The target was the replication initiation protein from Klebsiella.

Target sequence: MNALLMAMCFYYDPLSNKVLRSLREIALECGLATKSLSGEVSITRAIRALESLEKDFEFVACSSDCYSTAEIFFTPKLFEFLGVFPLSLSEARLKCLAAKNSGRESADE

Starting minibinder sequence: SAQDREAHAILMRIMHLFLRAGDARDAGDVPAVRKLKRQLNENFDAIEKLLASMGPSEAKESMTENATIMKGLTIKMFATIEKEIAAEENS

Modelled complex:
Amino acid sequence: MNALLMAMCFYYDPLSNKVLRSLREIALECGLATKSLSGEVSITRAIRALESLEKDFEFVACSSDCYSTAEIFFTPKLFEFLGVFPLSLSEARLKCLAAKNSGRESADE
Amino acid sequence: SAQDREAHAILMRIMHLFLRAGDARDAGDVPAVRKLKRQLNENFDAIEKLLASMGPSEAKESMTENATIMKGLTIKMFATIEKEIAAEENS
Repeated sequence: MNALLMAMCFYYDPLSNKVLRSLREIALECGLATKSLSGEVSITRAIRALESLEKDFEFVACSSDCYSTAEIFFTPKLFEFLGVFPLSLSEARLKCLAAKNSGRESADE
Repeated sequence: SAQDREAHAILMRIMHLFLRAGDARDAGDVPAVRKLKRQLNENFDAIEKLLASMGPSEAKESMTENATIMKGLTIKMFATIEKEIAAEENS
């Protein structure tokens, strides 16, 4: 679980509040994927960990219960657990993003 | 920019060191856990120094937030690990 969460923190995009990698890509990187001799890849451990993070800990929200393809979002509960106050870190960013969108300066994503 | 790439590389190294620390914990390798903690601290110091030296940009702001949440998780993990080590020594 800690391994999955760390990889998600690394791939997290604060502007979109999304993790910018699929669970499959993350599982391969953090050693939660099992590869058979035939080359088949299983991410069952990563799926179970992600489900627990969503349903048991409420640290993430997923766009669907098809966890292998779901979009993954961080919640305020995660930030509180980490001792990071998103209001203090993200408030200025939200203002910048809002001003950028209003001024139509945001063409460079 | 070269600074953006360097900062991203340090963050990636932090991620991999954290993963290796988890593996060392699972193996019960206390000396490795302690070495990896020192390496993580060194790399957090490096990324914080580099980010502070960078001019304002979306990349700096984004990576600062990534570094902040990654540091928070690292602190939580090692707090747990150190409690486990202390419990083992007392049993």

All structures and binding outcomes described here were predicted by computation, and none was measured.

## Design 1: position 74

The starting minibinder served as the first reference. Carrying p.Thr74Val, it was predicted to bind the target far less readily. Thr74, in binder helix 3, had only grazed target Met6, yet the variant could not be placed with confidence. Valine is similar in size but lacks the hydroxyl, which may have mattered within the binder itself.

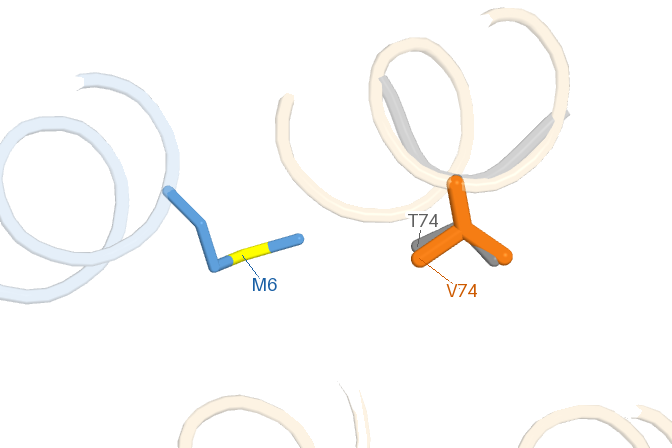
Substitution p.Thr74Val overlaid on the reference pose near target Met6, with the old side chain gray, the new one orange and the target's residues blue. These views use one predicted model apiece and draw its polar contacts as dashes; the text counts only contacts that most of the models share.

## Design 2: position 18

For predicted binding, p.Phe18Tyr was strongly detrimental. Phe18, in binder helix 1, had rested against target Asn2 and Met6, and no reliable complex emerged with tyrosine. The added hydroxyl may have lacked room or a hydrogen-bonding partner.

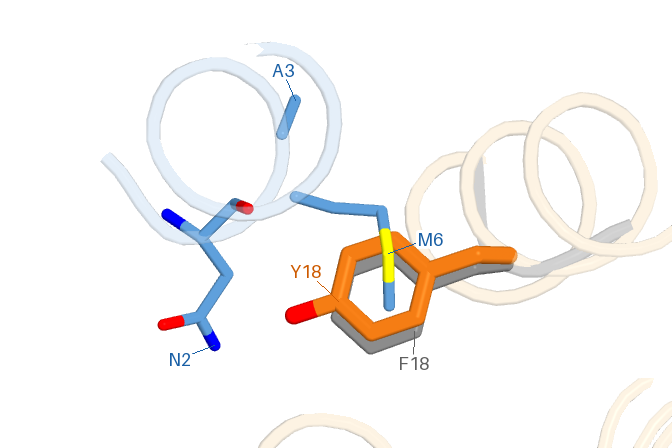
Substitution p.Phe18Tyr on the reference pose, with target Asn2, Ala3 and Met6.

## Design 3: position 62

The outcome of p.Ser62Phe was a large loss of predicted binding. Ser62, in binder helix 3, had lain at the edge of contact with target loop residues Asp13 and Pro14. The variant's position was uncertain, perhaps because a bulky ring could not fit so close to that loop.

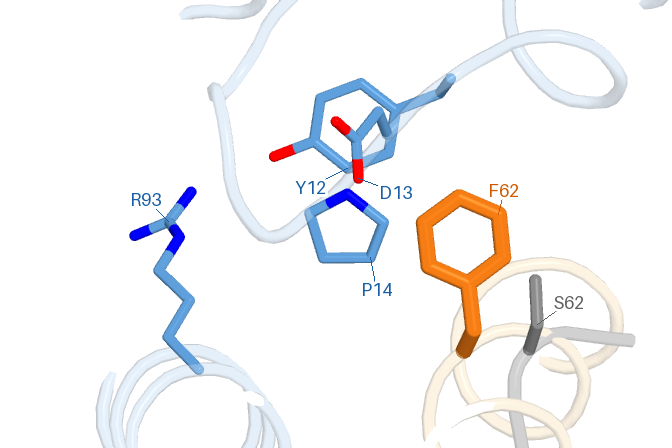
Substitution p.Ser62Phe beside target Tyr12, Asp13, Pro14 and Arg93.

## Design 4: position 73

With p.Leu73Tyr, the binder was expected to engage the target much less readily. Leu73, in binder helix 3, had nestled among target Leu5, Met6 and Leu82. No dependable arrangement was found for tyrosine, suggesting that this hydrophobic patch poorly accommodated a longer ring with a polar tip.

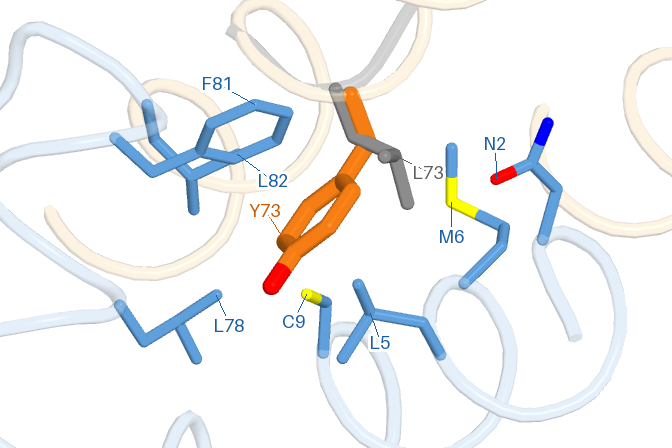
Substitution p.Leu73Tyr on the reference pose, with target residues including Leu5, Met6, Phe81 and Leu82.

## Design 5: position 66

In terms of modelled binding, p.Asn66Asp was highly detrimental. Asn66, in binder helix 3, had hydrogen-bonded to the backbone of target Cys9 and Tyr12, whereas the variant had no well-defined placement. An amide can donate hydrogen bonds to backbone carbonyls and a carboxylate cannot, which probably explained the loss.

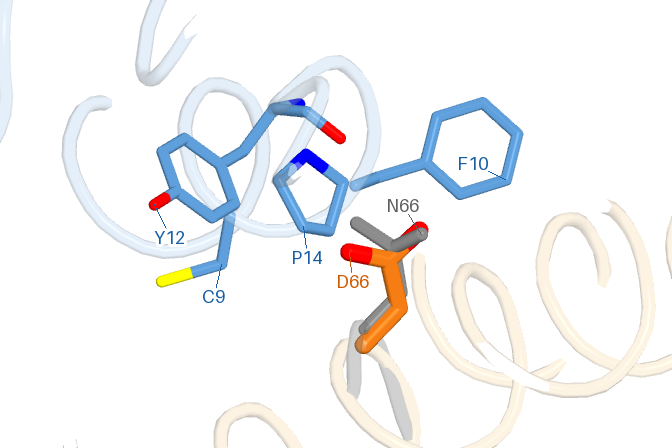
Substitution p.Asn66Asp on the reference pose, with target Cys9, Phe10, Tyr12 and Pro14.

## Design 6: position 8

The result of p.His8Gln was a steep fall in predicted binding. His8, in binder helix 1, had lain against target Phe10, and with glutamine the complex became uncertain. Glutamine preserved polarity but removed the flat ring, which may have been the useful feature.

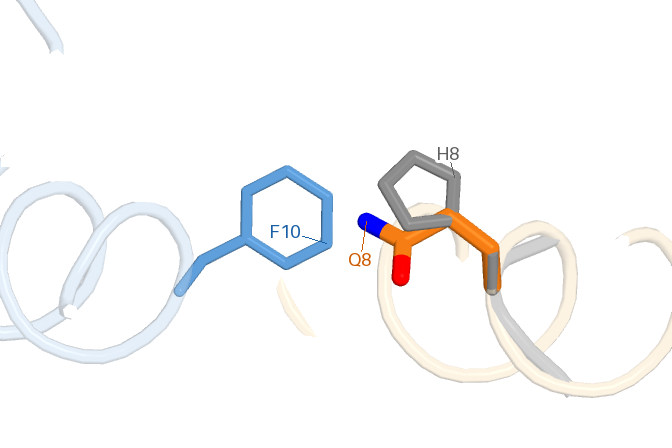
Substitution p.His8Gln on the reference pose, beside target Phe10.

## Design 7: position 8

Bearing p.His8Met, the binder was predicted to bind far less readily. No trustworthy model showed what replaced the contact between binder His8 and target Phe10. Since neither a polar nor a hydrophobic flexible chain stood in for histidine, its ring shape seemed to matter.

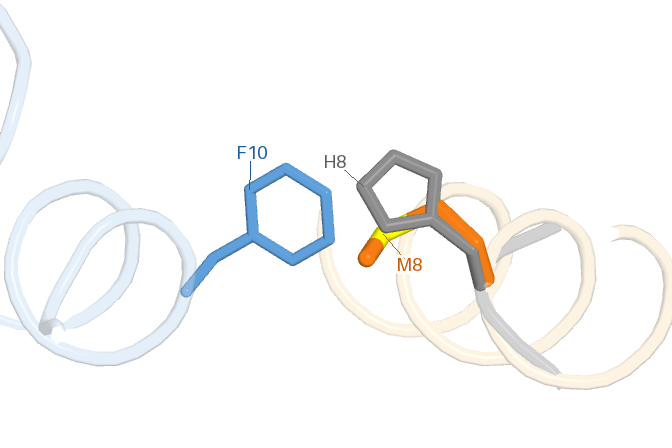
Substitution p.His8Met on the reference pose, beside target Phe10.

## Design 8: position 77

As far as computed binding went, p.Met77Thr was severely detrimental. Met77, in binder helix 3, had merely brushed target Asn2, so its contacts did not explain why the variant lacked a convincing bound position. Threonine, being beta-branched, may have destabilized the helix.

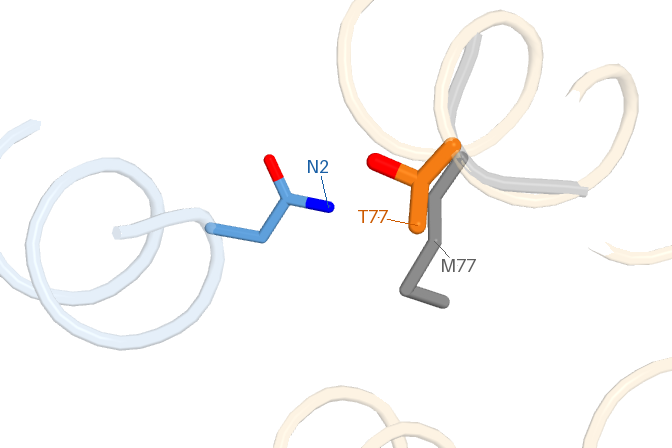
Substitution p.Met77Thr on the reference pose, near target Asn2.

## Design 9: positions 66 and 69

The outcome of p.Asn66Glu/p.Ile69Leu was a large loss of expected binding. Binder Asn66 had bonded to the target backbone, while Ile69, a helical turn away, had contacted target Cys9, Tyr12 and Val84. The variant gave no reliable complex. Glutamate, like aspartate, removed a hydrogen-bond donor, but its effect could not be separated from that of the leucine.

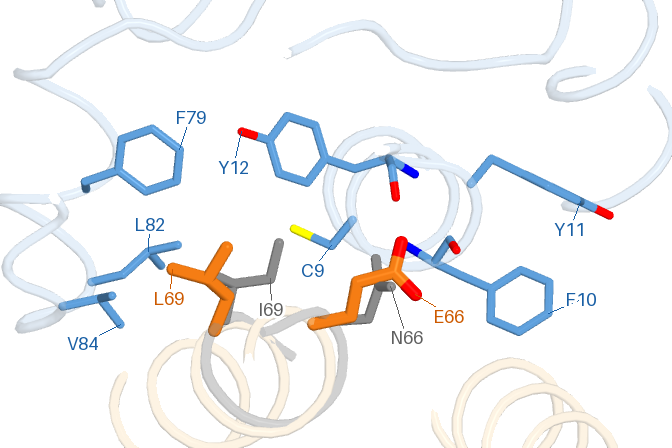
Substitutions p.Asn66Glu/p.Ile69Leu on the reference pose, with target residues including Cys9, Tyr12 and Val84.

## Design 10: position 11

With p.Leu11Phe, the binder was modelled as binding much less readily. Leu11, in binder helix 1, had been among the side chains surrounding target Phe10. The variant's placement was doubtful, possibly because another ring overcrowded that cluster.

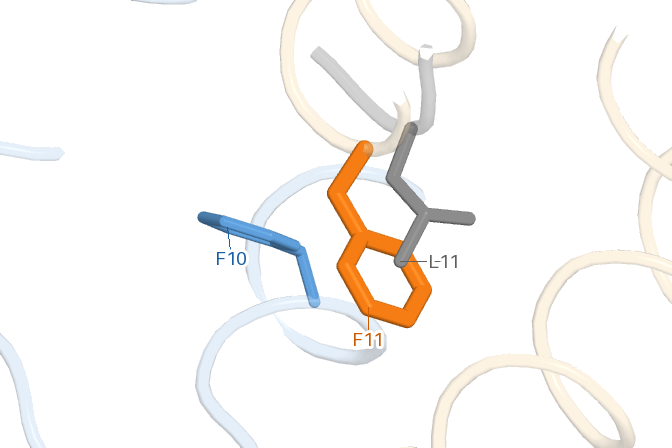
Substitution p.Leu11Phe beside target Phe10.

## Design 11: position 74

For predicted binding, p.Thr74Leu was strongly detrimental, and the starting sequence remained the reference. The marginal contact of binder Thr74 with target Met6 again did not account for the absence of a credible complex. Valine and leucine both removed the hydroxyl, hinting at a structural role for that group.

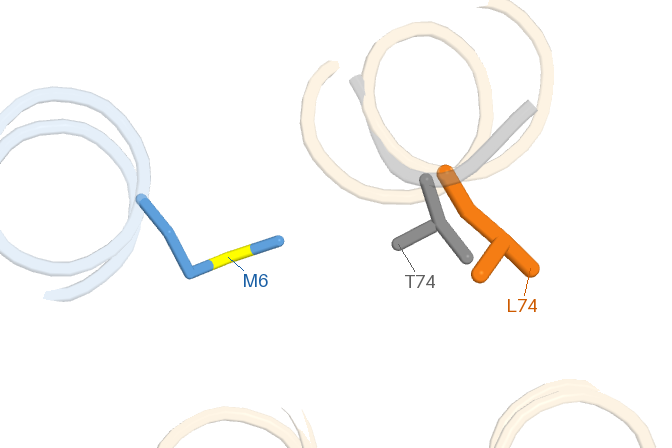
Substitution p.Thr74Leu on the reference pose, near target Met6.

## Design 12: positions 19 and 61

The outcome of p.Leu19Phe/p.Glu61His was a gain in predicted binding, and this design became the reference. In binder helix 1, Leu19 had contacted target Ala3 and Cys30; phenylalanine kept both and also reached Met6. In binder helix 3, Glu61 had scarcely met target Ala92, whereas histidine lay against target Lys95 and Cys96. Elsewhere, binder Ser62 settled against target Pro14, and binder Ile69 against target Phe74. Both rings plausibly improved the fit, but neither was tested alone.

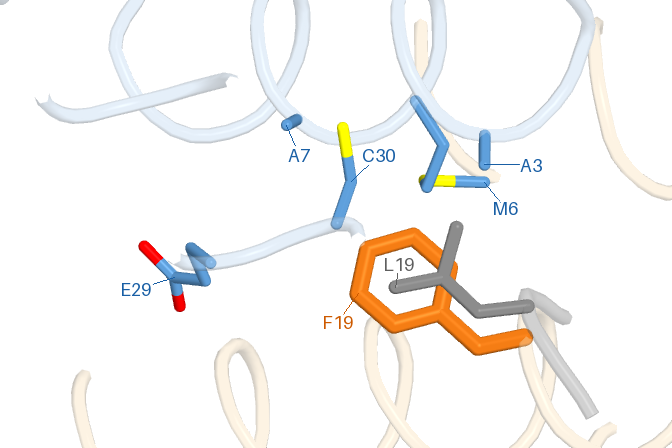
Substitution p.Leu19Phe among target Ala3, Met6, Ala7, Glu29 and Cys30.

## Design 13: positions 12 and 58

Carrying p.Met12Phe/p.Glu58Gln, the binder was expected to bind far less readily than the new reference. Met12, in binder helix 1, had touched target Phe10, and Glu58, in binder helix 3, had rested on target Lys100. The variant could not be positioned reliably. Crowding around target Phe10 was one possible cause, although either substitution could have been responsible.

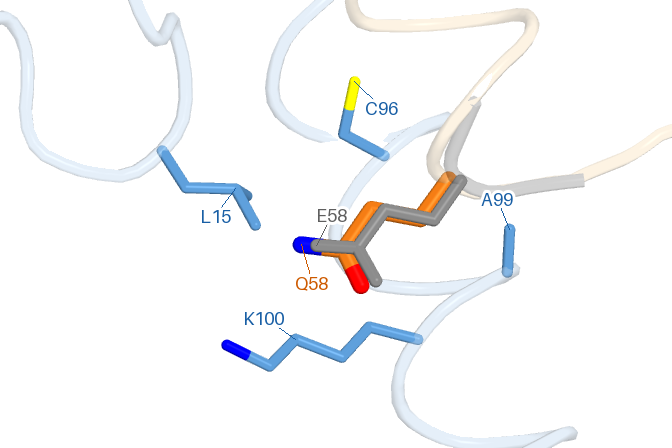
Substitution p.Glu58Gln on the reference pose, with target Leu15, Cys96, Ala99 and Lys100.

## Design 14: position 12

In terms of modelled binding, p.Met12Arg was beneficial, and it was carried forward in the reference. Arginine retained methionine's contact with target Phe10 while adding a hydrogen bond to target Tyr11 and a salt bridge to target Glu29. Binder His16 also gained a hydrogen bond to that glutamate, although binder Thr68 lost contact with target Val84. Arginine probably suited the site because its hydrocarbon stem could lie along the ring while its charged end reached polar partners.

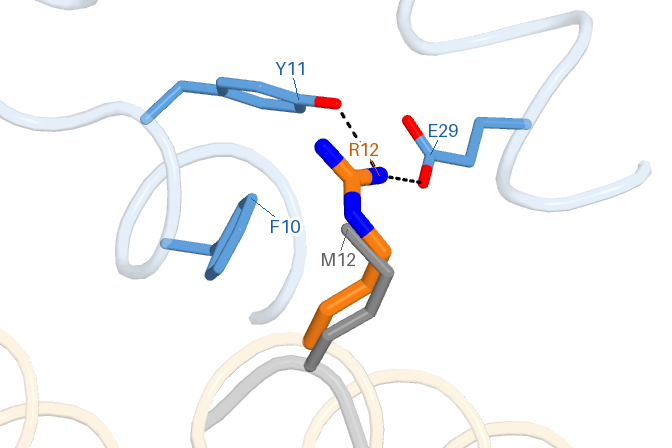
Substitution p.Met12Arg with target Phe10, Tyr11 and Glu29.

## Design 15: position 69

The result of p.Ile69Met was no real change in predicted binding, so the reference kept isoleucine. Binder Ile69 had contacted target Cys9, Tyr12, Phe79 and Leu82, and methionine extended this set to Phe74. However, binder Glu58 parted from target Lys100, and binder Asn66 lost a hydrogen bond to the backbone of target Phe10. The gain and the losses may have cancelled.

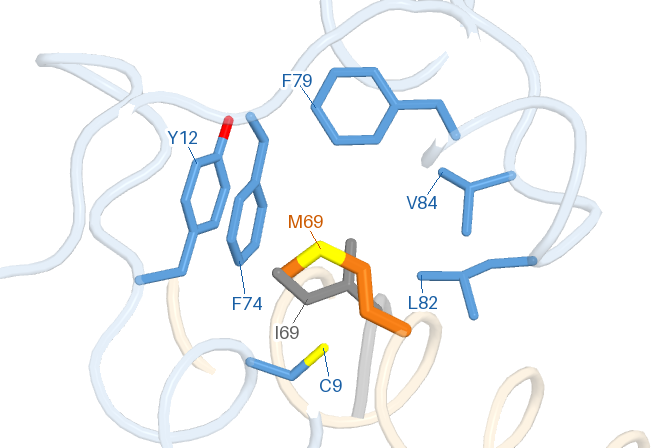
Substitution p.Ile69Met among target Cys9, Tyr12, Phe74, Phe79, Leu82 and Val84.

## Design 16: positions 11 and 16

With p.Leu11Trp/p.His16Tyr, the binder was predicted to bind much less readily. Binder Leu11 had adjoined target Phe10, and binder His16 had both touched and hydrogen-bonded to target Glu29. No convincing complex formed with the larger rings. Crowding at position 11 would agree with Design 10, but the change at position 16 could also have contributed.

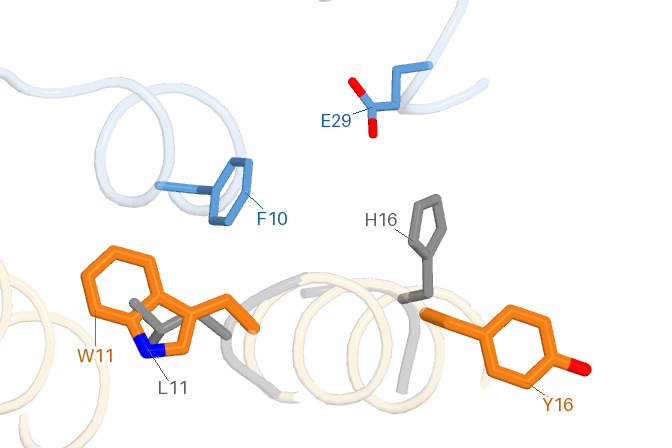
Substitutions p.Leu11Trp/p.His16Tyr on the reference pose, with target Phe10 and Glu29.

## Design 17: position 73

Applied to the current reference, p.Leu73Tyr was highly detrimental to computed binding. Binder Leu73 had sat against target Leu5, Met6 and Leu82. The variant adopted a different pose, in which tyrosine contacted target Ala7, Phe10, Glu29 and Cys30 and hydrogen-bonded to Glu29. These new contacts belonged to a displaced binder and, together with Design 4, suggested that tyrosine did not fit the original site.

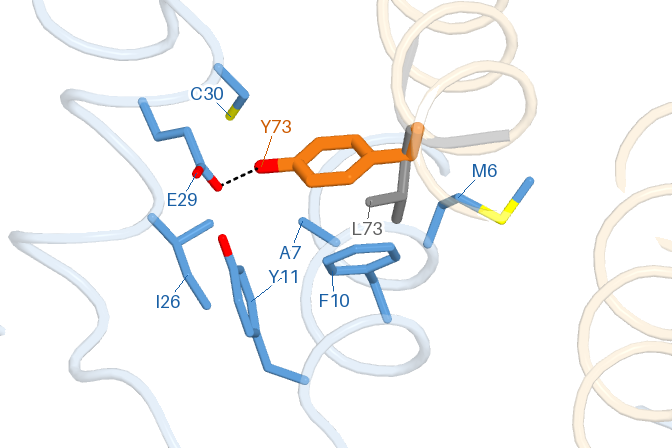
Substitution p.Leu73Tyr, with the reference binder overlaid on the variant's pose and target residues including Ala7, Phe10, Glu29 and Cys30.

## Design 18: position 65

The outcome of p.Glu65Leu was a gain in expected binding, and this design became the reference. Glu65, in binder helix 3, had contacted only target Pro14 in the preceding reference, whereas leucine reached target Tyr12, Pro14, Leu89 and Ala92. This largely nonpolar patch probably suited a hydrocarbon better than a carboxylate. The gain came despite the loss of hydrogen bonds from binder Asn66 and Lys76 to the backbone of target Phe10 and Phe81, respectively.

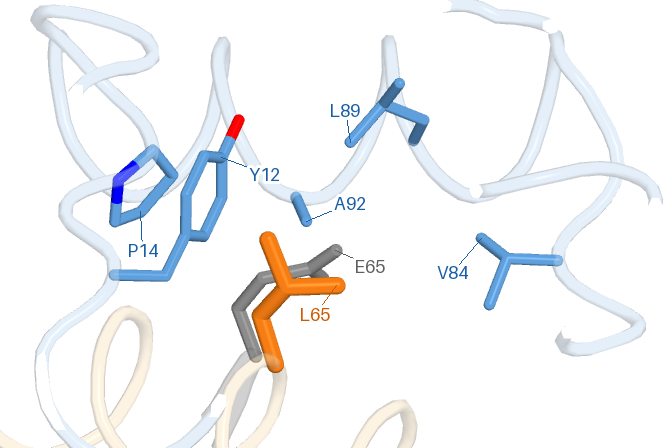
Substitution p.Glu65Leu among target Tyr12, Pro14, Val84, Leu89 and Ala92.

## Design 19: position 58

Bearing p.Glu58Leu, the binder was predicted to bind about as before, and the reference was retained. Leucine kept the contact that binder Glu58 had made with target Lys100 and added one with target Cys96. The position may have been too peripheral for extra hydrophobic contact to matter.

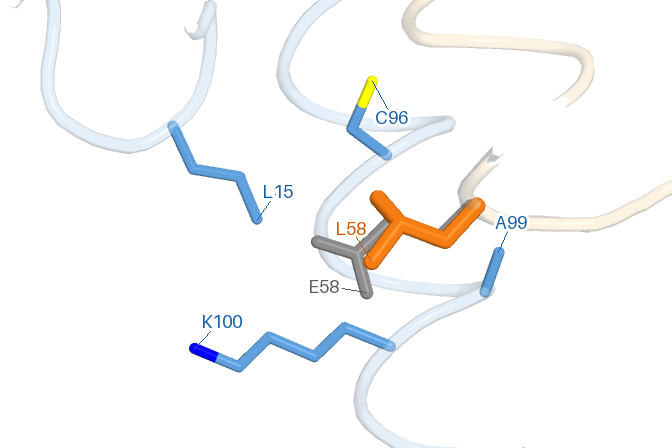
Substitution p.Glu58Leu with target Leu15, Cys96, Ala99 and Lys100.

## The binder and its interface

Design 18 ranked best overall. It carried p.Met12Arg/p.Leu19Phe/p.Glu61His/p.Glu65Leu, had a confidently modelled interface, and was predicted to bind far better than the starting minibinder.

Final sequence: SAQDREAHAILRRIMHLFFRAGDARDAGDVPAVRKLKRQLNENFDAIEKLLASMGPSEAKHSMTLNATIMKGLTIKMFATIEKEIAAEENS

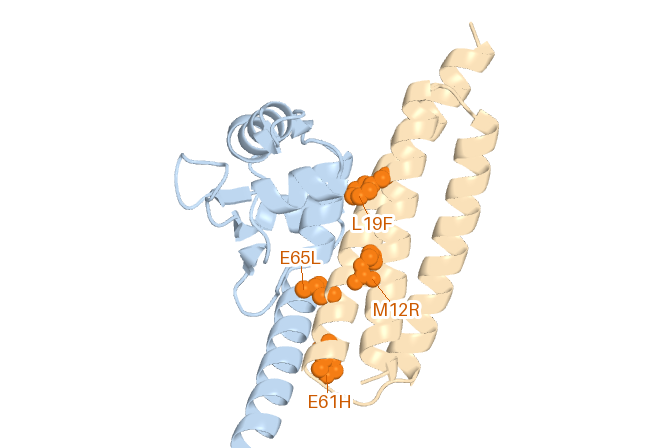
The whole final complex, with the target pale blue, the binder pale orange and the side chains that differ from the start as orange spheres.

The predictions favored a largely hydrophobic face built from binder helices 1 and 3. On helix 1, His8, Leu11, Arg12 and Met15 surrounded target Phe10, while binder Met15, Phe18 and Phe19 covered target Met6. Arginine was preferred to methionine at position 12, although its polar bonds in Design 14 did not appear in the final model. Binder Phe19 and His61, the latter against target Lys95 and Cys96, were supported only as a pair.

On helix 3, the models favored leucine at position 65 for the patch around target Tyr12 and Pro14, and asparagine at 66 for hydrogen bonds to the target backbone. Nonpolar, non-aromatic side chains at 69, 70 and 73 together covered target Leu5, Met6, Cys9 and Leu82. There was some latitude, since methionine served about as well as isoleucine at 69, and leucine about as well as glutamate at 58.

The predictions disfavored aromatic replacements at binder positions 11, 62 and 73, a hydroxyl on Phe18 and an acidic side chain at 66. They also favored retaining His8, Thr74 and Met77, even though the last two had hardly touched the target.